# Engineering a Nanobody Against a Bacterial DUF1905 Protein

The surface covered by the nanobody in this study was a stretch of β-strands on a bacterial DUF1905 domain-containing protein. The strands carried several aromatic side chains and were bordered by loops containing glycine and polar residues.

Target sequence: MTAFEFEAPVWKWSGGGATSWHFITLPFDVTDEIDELCSESKRGFGSVRVKATIGSTSFTTSVFPSNEQKSFILPVKATVRKAEGLADGTKCGVHLAILDLS

Starting nanobody (VHH) sequence: QVQLVESGGGLVQPGGSLRLSCAASGFTFSNYLMTWVRQAPGKGPEWIADILNPDDIHRDDSTKGRFTISRDNAKNTLYLQMTSLKPEDTALYYCTASGFNRRTGRGEERYRGPGTQVTVSS

Co-folded model of the target and the binder:
Amino acid sequence: MTAFEFEAPVWKWSGGGATSWHFITLPFDVTDEIDELCSESKRGFGSVRVKATIGSTSFTTSVFPSNEQKSFILPVKATVRKAEGLADGTKCGVHLAILDLS
Amino acid sequence: QVQLVESGGGLVQPGGSLRLSCAASGFTFSNYLMTWVRQAPGKGPEWIADILNPDDIHRDDSTKGRFTISRDNAKNTLYLQMTSLKPEDTALYYCTASGFNRRTGRGEERYRGPGTQVTVSS
């Protein structure tokens, strides 16, 4: 299983509704490696299934390519944020395992 | 050329069901937060739901039990399944695609469809 470790801040994004999203932007070198691993089949049109671990909390989601960030972004839902004390601006370590293998 | 084209609207009796579709072309659909919005005559736009991927969905509480948003990235299509329709659901329903802007912390609507009319009347 291919995995990455990195540190990055959580950031808040308010969408079109009454709720907000929180993301972590992957470092460019991590995104480049994921693109390389997934490019041969053009699978998923950009999103990649992952298992993320922050602190003691693991969760499964997808990372999304973001044109604005020029990188993948990782959604961090409210349950994870509460468990790990994550808010807008919080820098955290992330272990990211790629689940979307050929 | 970018297009968002909604379909599936029409006249339906109270208690009925409709499935709306929003077909996307001309941009990388999977990279965007997709949103359903409705606007009744004489009212401002009302957000219904948004979806980033199947595990990341937000819905307005007032329609939460009756409306279900989904997307199929392989087909570049966004859906809204509506059930138990009421006269107050009568509106123009349209989809939007938003990018992510870290600096403002707000969504930036990039594309908007022309909408499909839903009319709930006996």
């Amino acid at each position: 299983m291919t995995a990455f470790e990195f540190e990055a801040p959580v950031w808040k994004w308010s969408g079109g509704g009454a709720t907000s999203w929180h993301f972590i932007t992957l470092p460019f070198d991590v995104t480049d490696e994921i693109d390389e691993l997934c490019s041969e089949s053009k699978r998923g049109f950009g999103s990649v299934r992952v298992k993320a671990t922050i602190g003691s909390t693991s969760f499964t989601t997808s990372v999304f390519p973001s044109n604005e960030q020029k990188s993948f972004i990782l959604p961090v839902k409210a349950t994870v944020r509460k468990a790990e004390g994550l808010a807008d601006g919080t820098k955290c370590g992330v272990h990211l395992a790629i689940l979307d293998l050929s | 050329q970018v297009q968002l084209v909604e379909s599936g609207g029409g006249l339906v009796q109270p208690g009925g069901s409709l499935r709306l579709s929003c077909a996307a072309s001309g941009f990388t659909f999977s990279n965007y937060l997709m949103t359903w919005v409705r606007q009744a005559p004489g009212k401002g736009p009302e957000w219904i739901a948004d979806i980033l991927n199947p595990d990341d969905i937000h819905r307005d509480d007032s329609t939460k039990g009756r409306f279900t948003i989904s997307r199929d990235n392989a087909k570049n299509t966004l859906y809204l399944q509506m059930t138990s329709l009421k006269p107050e659901d009568t509106a123009l329903y349209y989809c939007t695609a938003s990018g992510f802007n870290r600096r403002t912390g707000r969504g930036e609507e990039r594309y908007r469809g022309p909408g499909t009319q839903v009319t709930v009347s006996s």

Binding was never measured; all structures and effects described here were computed predictions. Residues are numbered sequentially along each chain, not by an antibody scheme. In each round, substitutions were made in the parent sequence, the best nanobody up to that point.

Round 1. The predicted effect of Asn53His, in CDR2, on affinity was detrimental. Neither the starting nanobody nor the variant could be placed reliably on the target, so no contacts explained the difference. Asn53 was retained.

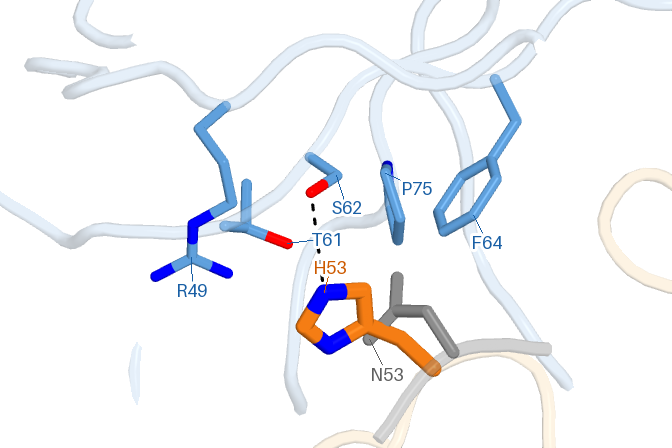
Asn53His near target Arg49, Thr61 and Ser62, with the old side chain in gray, the new one in orange and target residues in blue. The close-ups each come from a single predicted structure, whose polar contacts are dashed; the text follows the consensus of the predictions, so the two can differ.

Round 2. When Leu33Met was introduced into CDR1 of the parent sequence, predicted binding improved. The nanobody now adopted a defined pose, with Met33 against target Trp13 and Trp21. Methionine is unbranched and has a polarizable sulfur, so it may have fitted these rings better than leucine. This variant became the parent sequence.

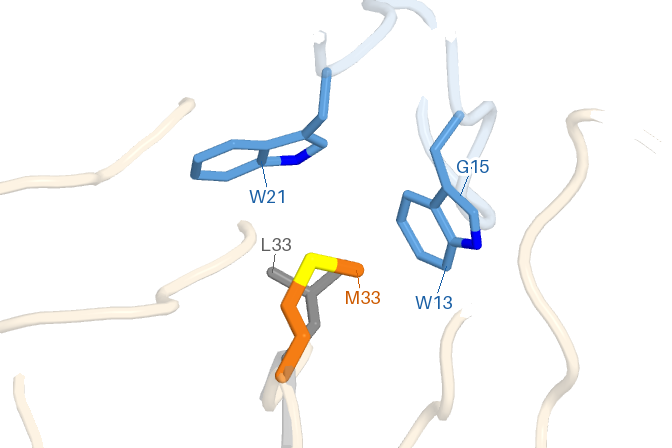
Leu33Met beside target Trp13, Gly15 and Trp21.

Round 3. His58Asp in CDR2 with Phe100Pro in CDR3 was likely a large setback. His58 had hydrogen-bonded to target Thr19 and Trp21, while Phe100 had rested on target Trp13, Phe23, Phe64 and Ile73. The variant had no reliable pose and was discarded. A carboxylate may have suited the face of Trp21 poorly, but the two effects were not separated.

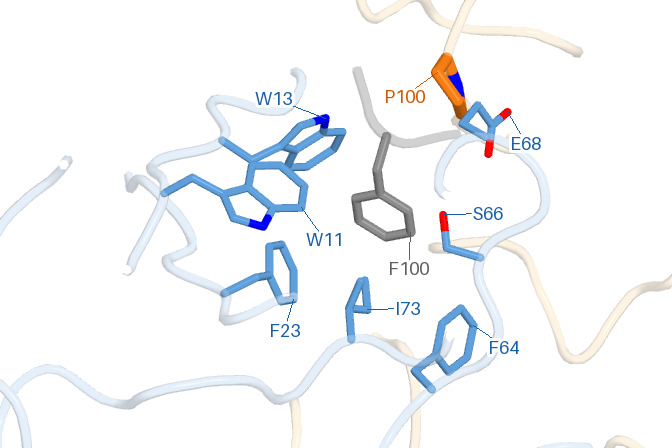
Phe100Pro laid onto the parent pose, near target Trp13, Phe23, Phe64 and Ile73.

Round 4. Under Tyr32Arg in CDR1 and Phe100Leu, the interface was predicted to become much weaker. Tyr32 had only grazed target Phe64 and Asn67, whereas Phe100 had occupied the target's hydrophobic patch. No dependable pose emerged to show whether the added charge or the altered packing was responsible, and neither substitution was kept.

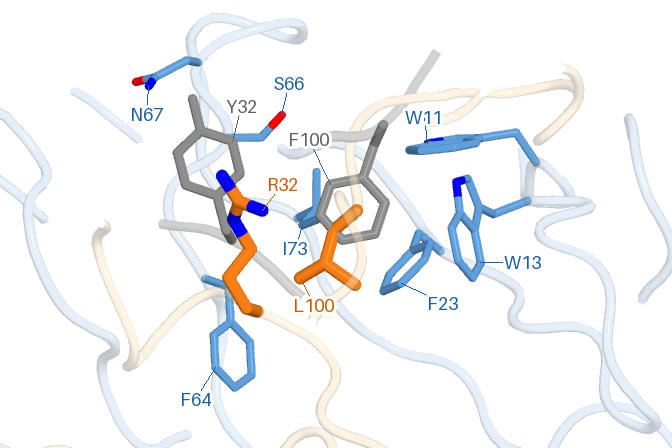
Tyr32Arg and Phe100Leu with target Trp13, Phe23, Phe64 and Asn67.

Round 5. Predicted binding by the Asn31Val, Asn53Tyr variant trailed far behind that of the parent sequence. Asn31, in CDR1, had touched target Pro65 and hydrogen-bonded to Asn67, and Asn53 had bonded to the backbone of target Ser62. The valine side chain cannot hydrogen-bond and tyrosine is much longer than asparagine, so either might explain why this rejected variant lacked a clear pose.

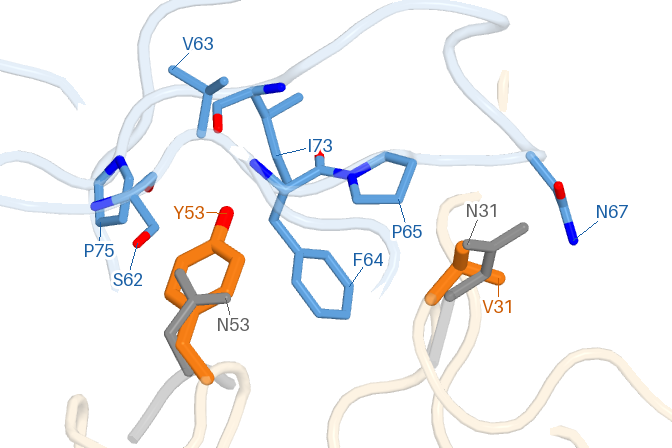
Asn31Val and Asn53Tyr laid onto the parent pose, near target Ser62, Pro65 and Asn67.

Round 6. Computed binding after Asp50Tyr in CDR2 and Arg102Tyr in CDR3 was much weaker. Asp50 had hydrogen-bonded to target Trp21, and Arg102 had lain against target Trp11 and Gln69. The variant could not be placed with confidence and was dropped. Adding rings to face an aromatic surface was evidently not enough, perhaps because they displaced useful contacts.

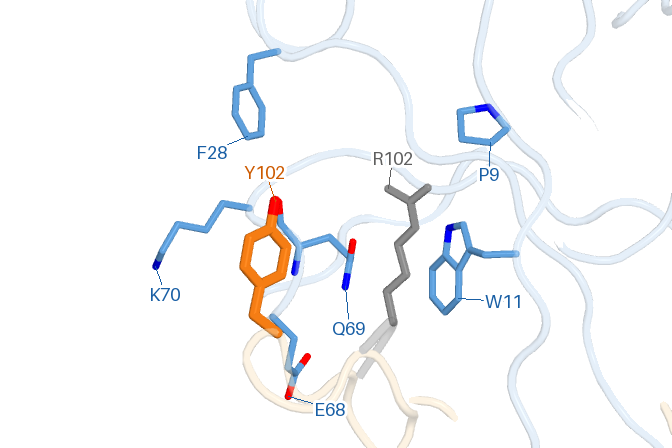
Arg102Tyr laid onto the parent pose, near target Trp11, Glu68 and Gln69.

Round 7. Essentially no effect on affinity was expected from His58Asn with the CDR3 substitution Ser98Ile. Asn58 kept the hydrogen bond to target Thr19 and still touched Trp21, though without bonding to it. Ile98, like serine, contacted target Trp13. Elsewhere, backbone hydrogen bonds from Phe100 to target Glu68 and from Gly107 to target Ser14 disappeared. The preserved packing may explain the tolerance, and the parent sequence stood.

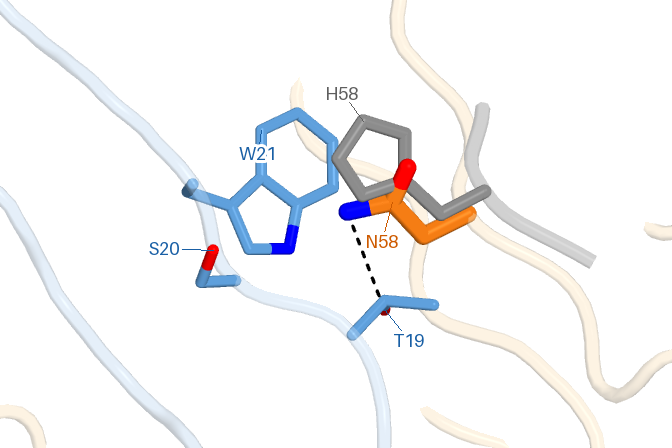
His58Asn beside target Thr19, Ser20 and Trp21.

Round 8. When Asp50Trp and Gly107Phe were introduced into the parent sequence, modelled binding declined sharply. Asp50 had bonded to target Trp21, and Gly107, in CDR3, had paired backbone to backbone with target Ser14. A bulky ring at either site could have crowded these close approaches. The variant yielded no trustworthy pose and was set aside.

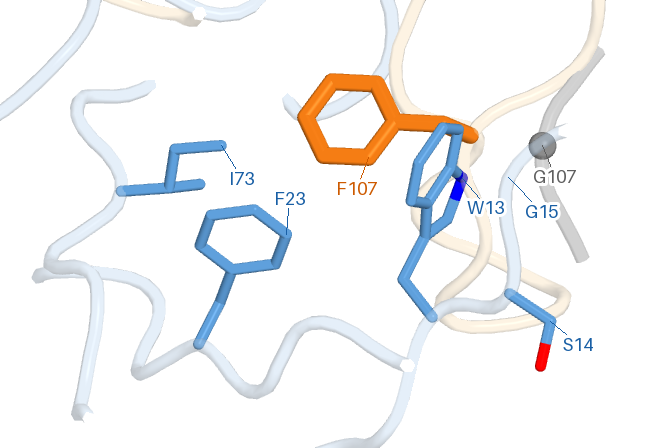
Gly107Phe laid onto the parent pose, near target Trp13, Ser14 and Gly15.

Round 9. Asp56Pro in CDR2 with Gly107Ile was likely a major setback. Asp56 had hydrogen-bonded to target Thr61 and touched Trp21 and Pro75. Proline removes that bonding group, and isoleucine could have restricted the backbone that met target Ser14. With no settled pose, the cause remained uncertain, and the parent sequence was kept.

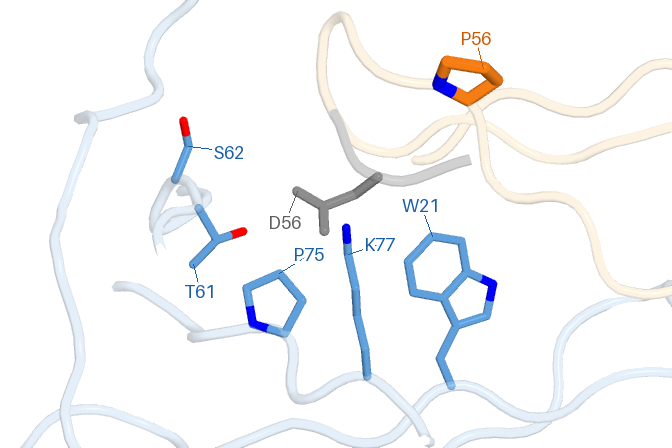
Asp56Pro laid onto the parent pose, near target Trp21, Thr61 and Pro75.

Round 10. Under Asp50Leu and Leu52Thr, both in CDR2, the interface was expected to become far weaker. Leu52 had nestled against target Trp21, Phe23 and Phe64, a setting probably less suited to the smaller, polar threonine. The variant had no clear pose and was rejected. All three replacements of Asp50 had now fared badly, although each was accompanied by another substitution.

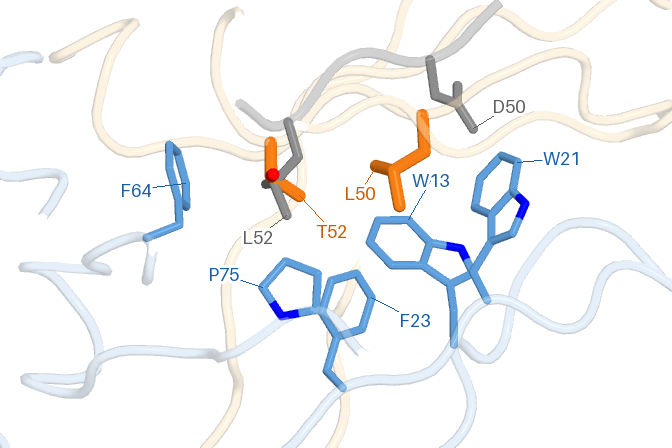
Asp50Leu and Leu52Thr with target Trp21, Phe23 and Phe64.

Round 11. Modelled binding by the Ser30Asn, Ser98Gly variant fell far short of that of the parent sequence. Ser30, in CDR1, had merely brushed target Phe45, Gly46, Phe64 and Pro65, while Ser98 had contacted target Trp13. Glycine may have removed that contact or loosened CDR3, but there was no reliable pose, and a contribution from Asn30 could not be excluded. Neither was retained.

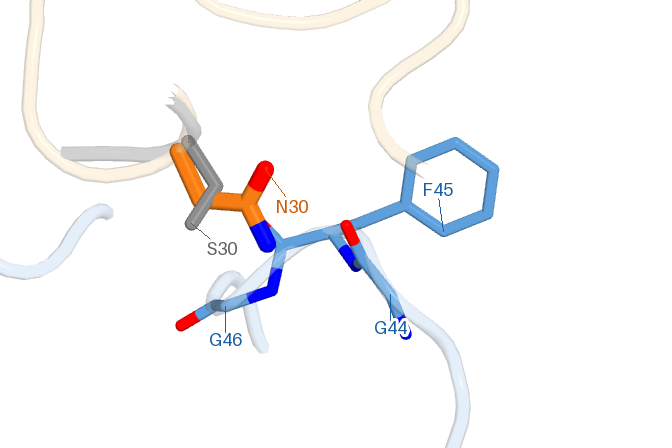
Ser30Asn laid onto the parent pose, near target Gly44, Phe45 and Gly46.

Round 12. Predicted binding after Met33Leu and Phe100Pro was weaker. The pair altered two residues that had both touched target Trp13, and the pose became uncertain. Undoing the gain of round 2 could have accounted for this, so the result said little about proline itself. The parent sequence was unchanged.

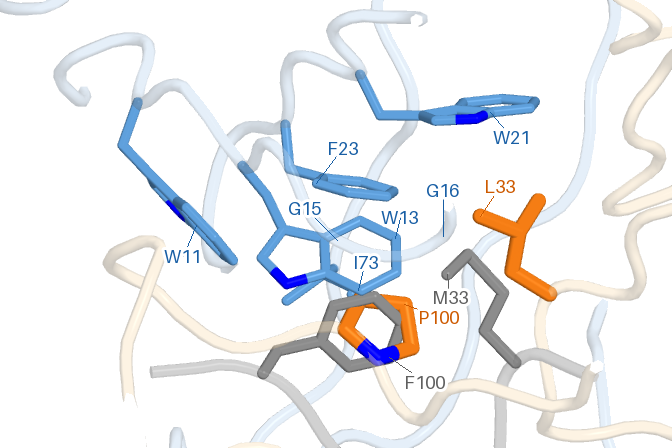
Met33Leu and Phe100Pro with target Trp13, Trp21, Phe23 and Ile73.

Round 13. Ser30Trp with Phe100Pro was likely a large improvement. Trp30 lay against target Phe45, Gly46 and Pro65, which serine had scarcely reached. Pro100 kept the contacts with target Trp13, Phe23, Phe64 and Ile73 but lost the backbone hydrogen bond to Glu68. Nanobody Met33 and framework Trp47 gained contacts with target Gly16 and Ala18, respectively, and Asn31 exchanged packing against target Pro65 for a hydrogen bond to its backbone. A salt bridge from Arg110 to target Glu68 was lost. The broad indole may have buried more surface while proline stiffened CDR3, but neither was tested alone. Both were carried into the new parent sequence.

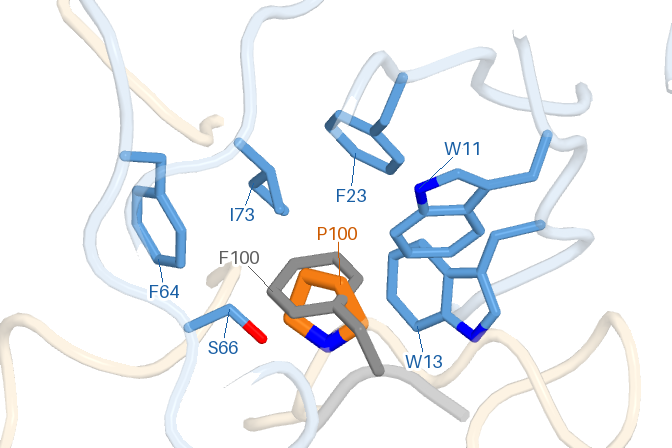
Phe100Pro among target Trp13, Phe23, Phe64 and Ile73.

Round 14. Under Pro100Met, the interface was predicted to become much weaker. Met100 still touched target Trp13, Phe23 and Phe64, but no longer Ile73. Although the Arg110 salt bridge returned, target Glu68 lost its contact with nanobody Asn101 and its hydrogen bond to the Arg102 backbone, and Met33 drew away from target Gly16. Proline, which was retained, probably held the loop in shape better than flexible methionine.

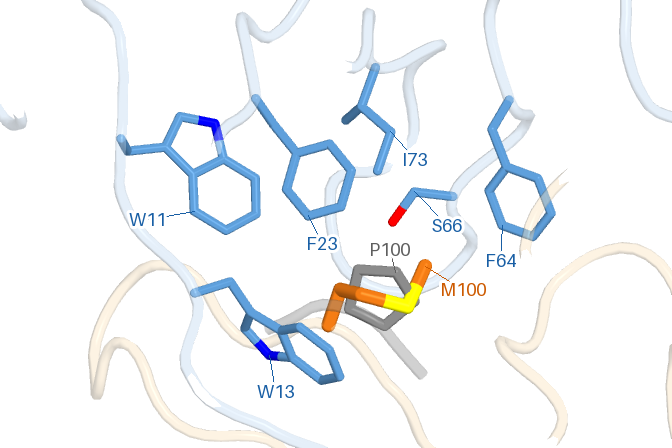
Pro100Met among target Trp13, Phe23, Phe64 and Ile73.

Round 15. Computed binding by the Met33Arg variant lagged far behind that of the parent sequence. Met33 had fitted against target Trp13, Gly16 and Trp21, whereas arginine gave no dependable pose. Arginine can stack on tryptophan, but here its length and the cost of burying its charge probably outweighed any such benefit. Methionine stayed.

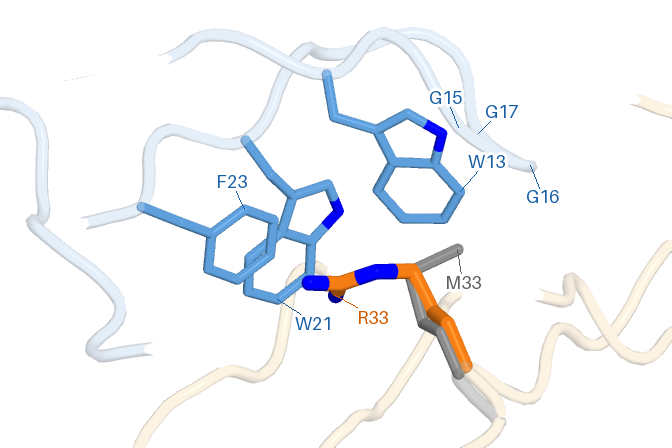
Met33Arg laid onto the parent pose, near target Trp13, Gly16 and Trp21.

Round 16. Binding after Arg102Asn was predicted to be far weaker. Arg102 had extended along target Trp11 and Gln69 while its backbone bonded to Glu68. The variant could not be placed reliably and was discarded. Since tyrosine had also fared poorly here, albeit in a pair, the site may favor a long, positively charged side chain beside the tryptophan ring.

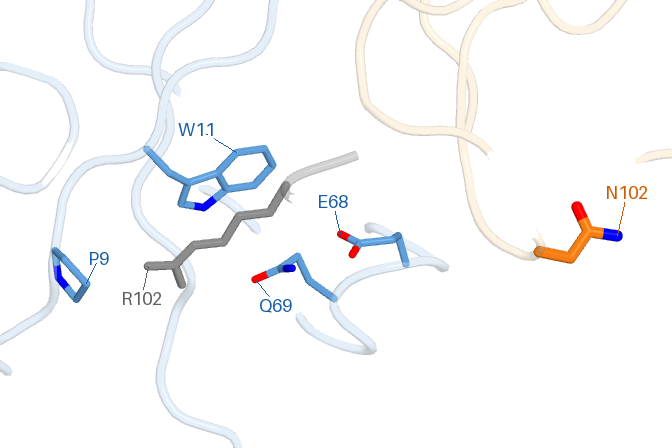
Arg102Asn laid onto the parent pose, near target Trp11, Glu68 and Gln69.

Round 17. The expected effect of Ser98Asn on affinity was strongly detrimental. Serine had contacted target Trp13, and asparagine left the pose unresolved. Size alone was an unlikely cause, because isoleucine had been tolerated alongside His58Asn in round 7. The amide may instead have lacked hydrogen-bonding partners beside the ring. Ser98 was kept.

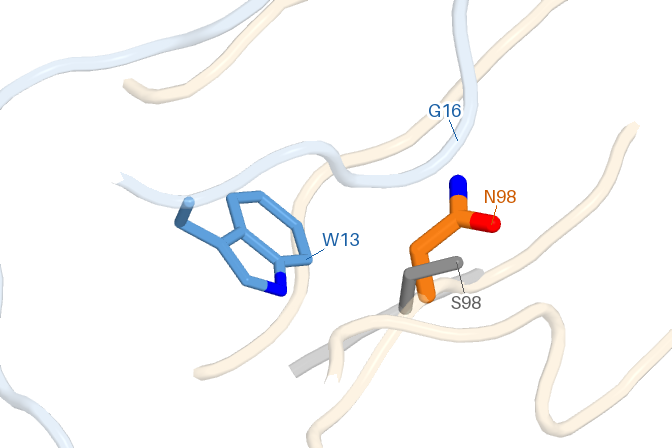
Ser98Asn laid onto the parent pose, near target Trp13 and Gly16.

Round 18. When Arg106Asn was introduced into CDR3 of the parent sequence, predicted binding declined steeply. Arg106 had only skimmed target Trp13, Ser14 and Gly15, yet the variant had no convincing pose. These slight contacts did not explain so large a loss. The substitution was rejected.

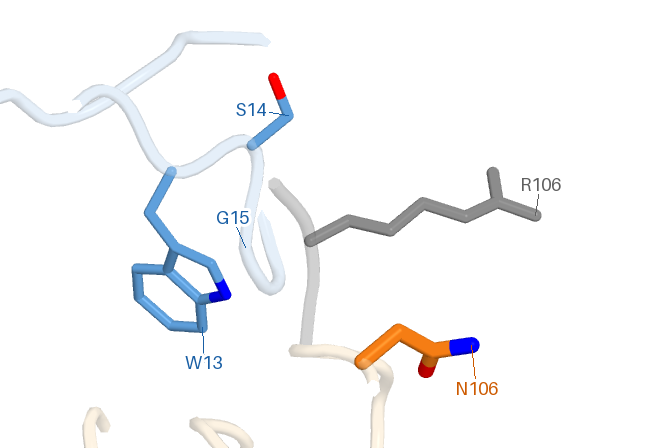
Arg106Asn laid onto the parent pose, near target Trp13, Ser14 and Gly15.

The best design was that of round 13, which carried Ser30Trp, Leu33Met and Phe100Pro. It was predicted to bind far better than the starting nanobody, although its interface was modelled with only moderate confidence.

Final nanobody sequence: QVQLVESGGGLVQPGGSLRLSCAASGFTFWNYMMTWVRQAPGKGPEWIADILNPDDIHRDDSTKGRFTISRDNAKNTLYLQMTSLKPEDTALYYCTASGPNRRTGRGEERYRGPGTQVTVSS

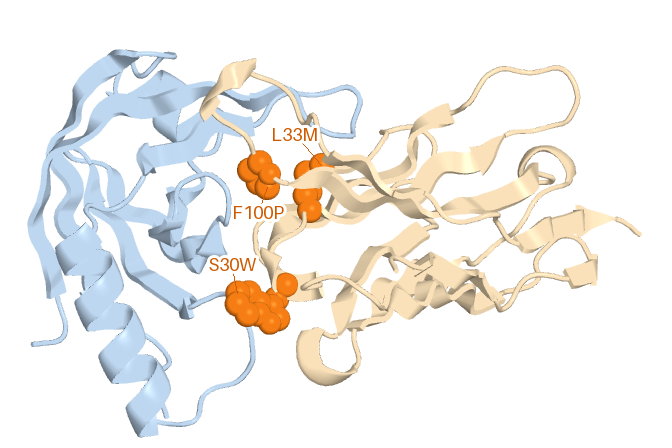
The final complex, with the target in pale blue, the nanobody in pale orange and the side chains that differ from the start as orange spheres.

The predictions favored a binder that covered the target's aromatic strands with well-fitted nonpolar side chains: methionine at 33 against Trp13 and Trp21, leucine at 52 against Trp21, Phe23 and Phe64, and proline rather than methionine at 100 against Trp13, Phe23, Phe64 and Ile73. Proline was beneficial only in combination with tryptophan at 30, which reached the target loop containing Phe45. Single substitutions also supported serine at 98 and arginine at 102 and 106.

Around this core, the favored design kept polar side chains that formed hydrogen bonds: Asn31 to target Pro65 and Asn67, Asp50 to the target Gly17 backbone in the final model, Asn53 to target Ser47 and Ser62, Asp56 to target Thr61, and His58 to target Thr19. Nanobody Asp55, never varied, added a salt bridge to target Arg49. The predictions argued against arginine at 33 and asparagine at 98, 102 or 106. Less firmly, because the evidence came from paired substitutions, they also disfavored bulky residues at 50 or 107, threonine at 52, aspartate at 58, and hydrophobic replacements along the polar rim.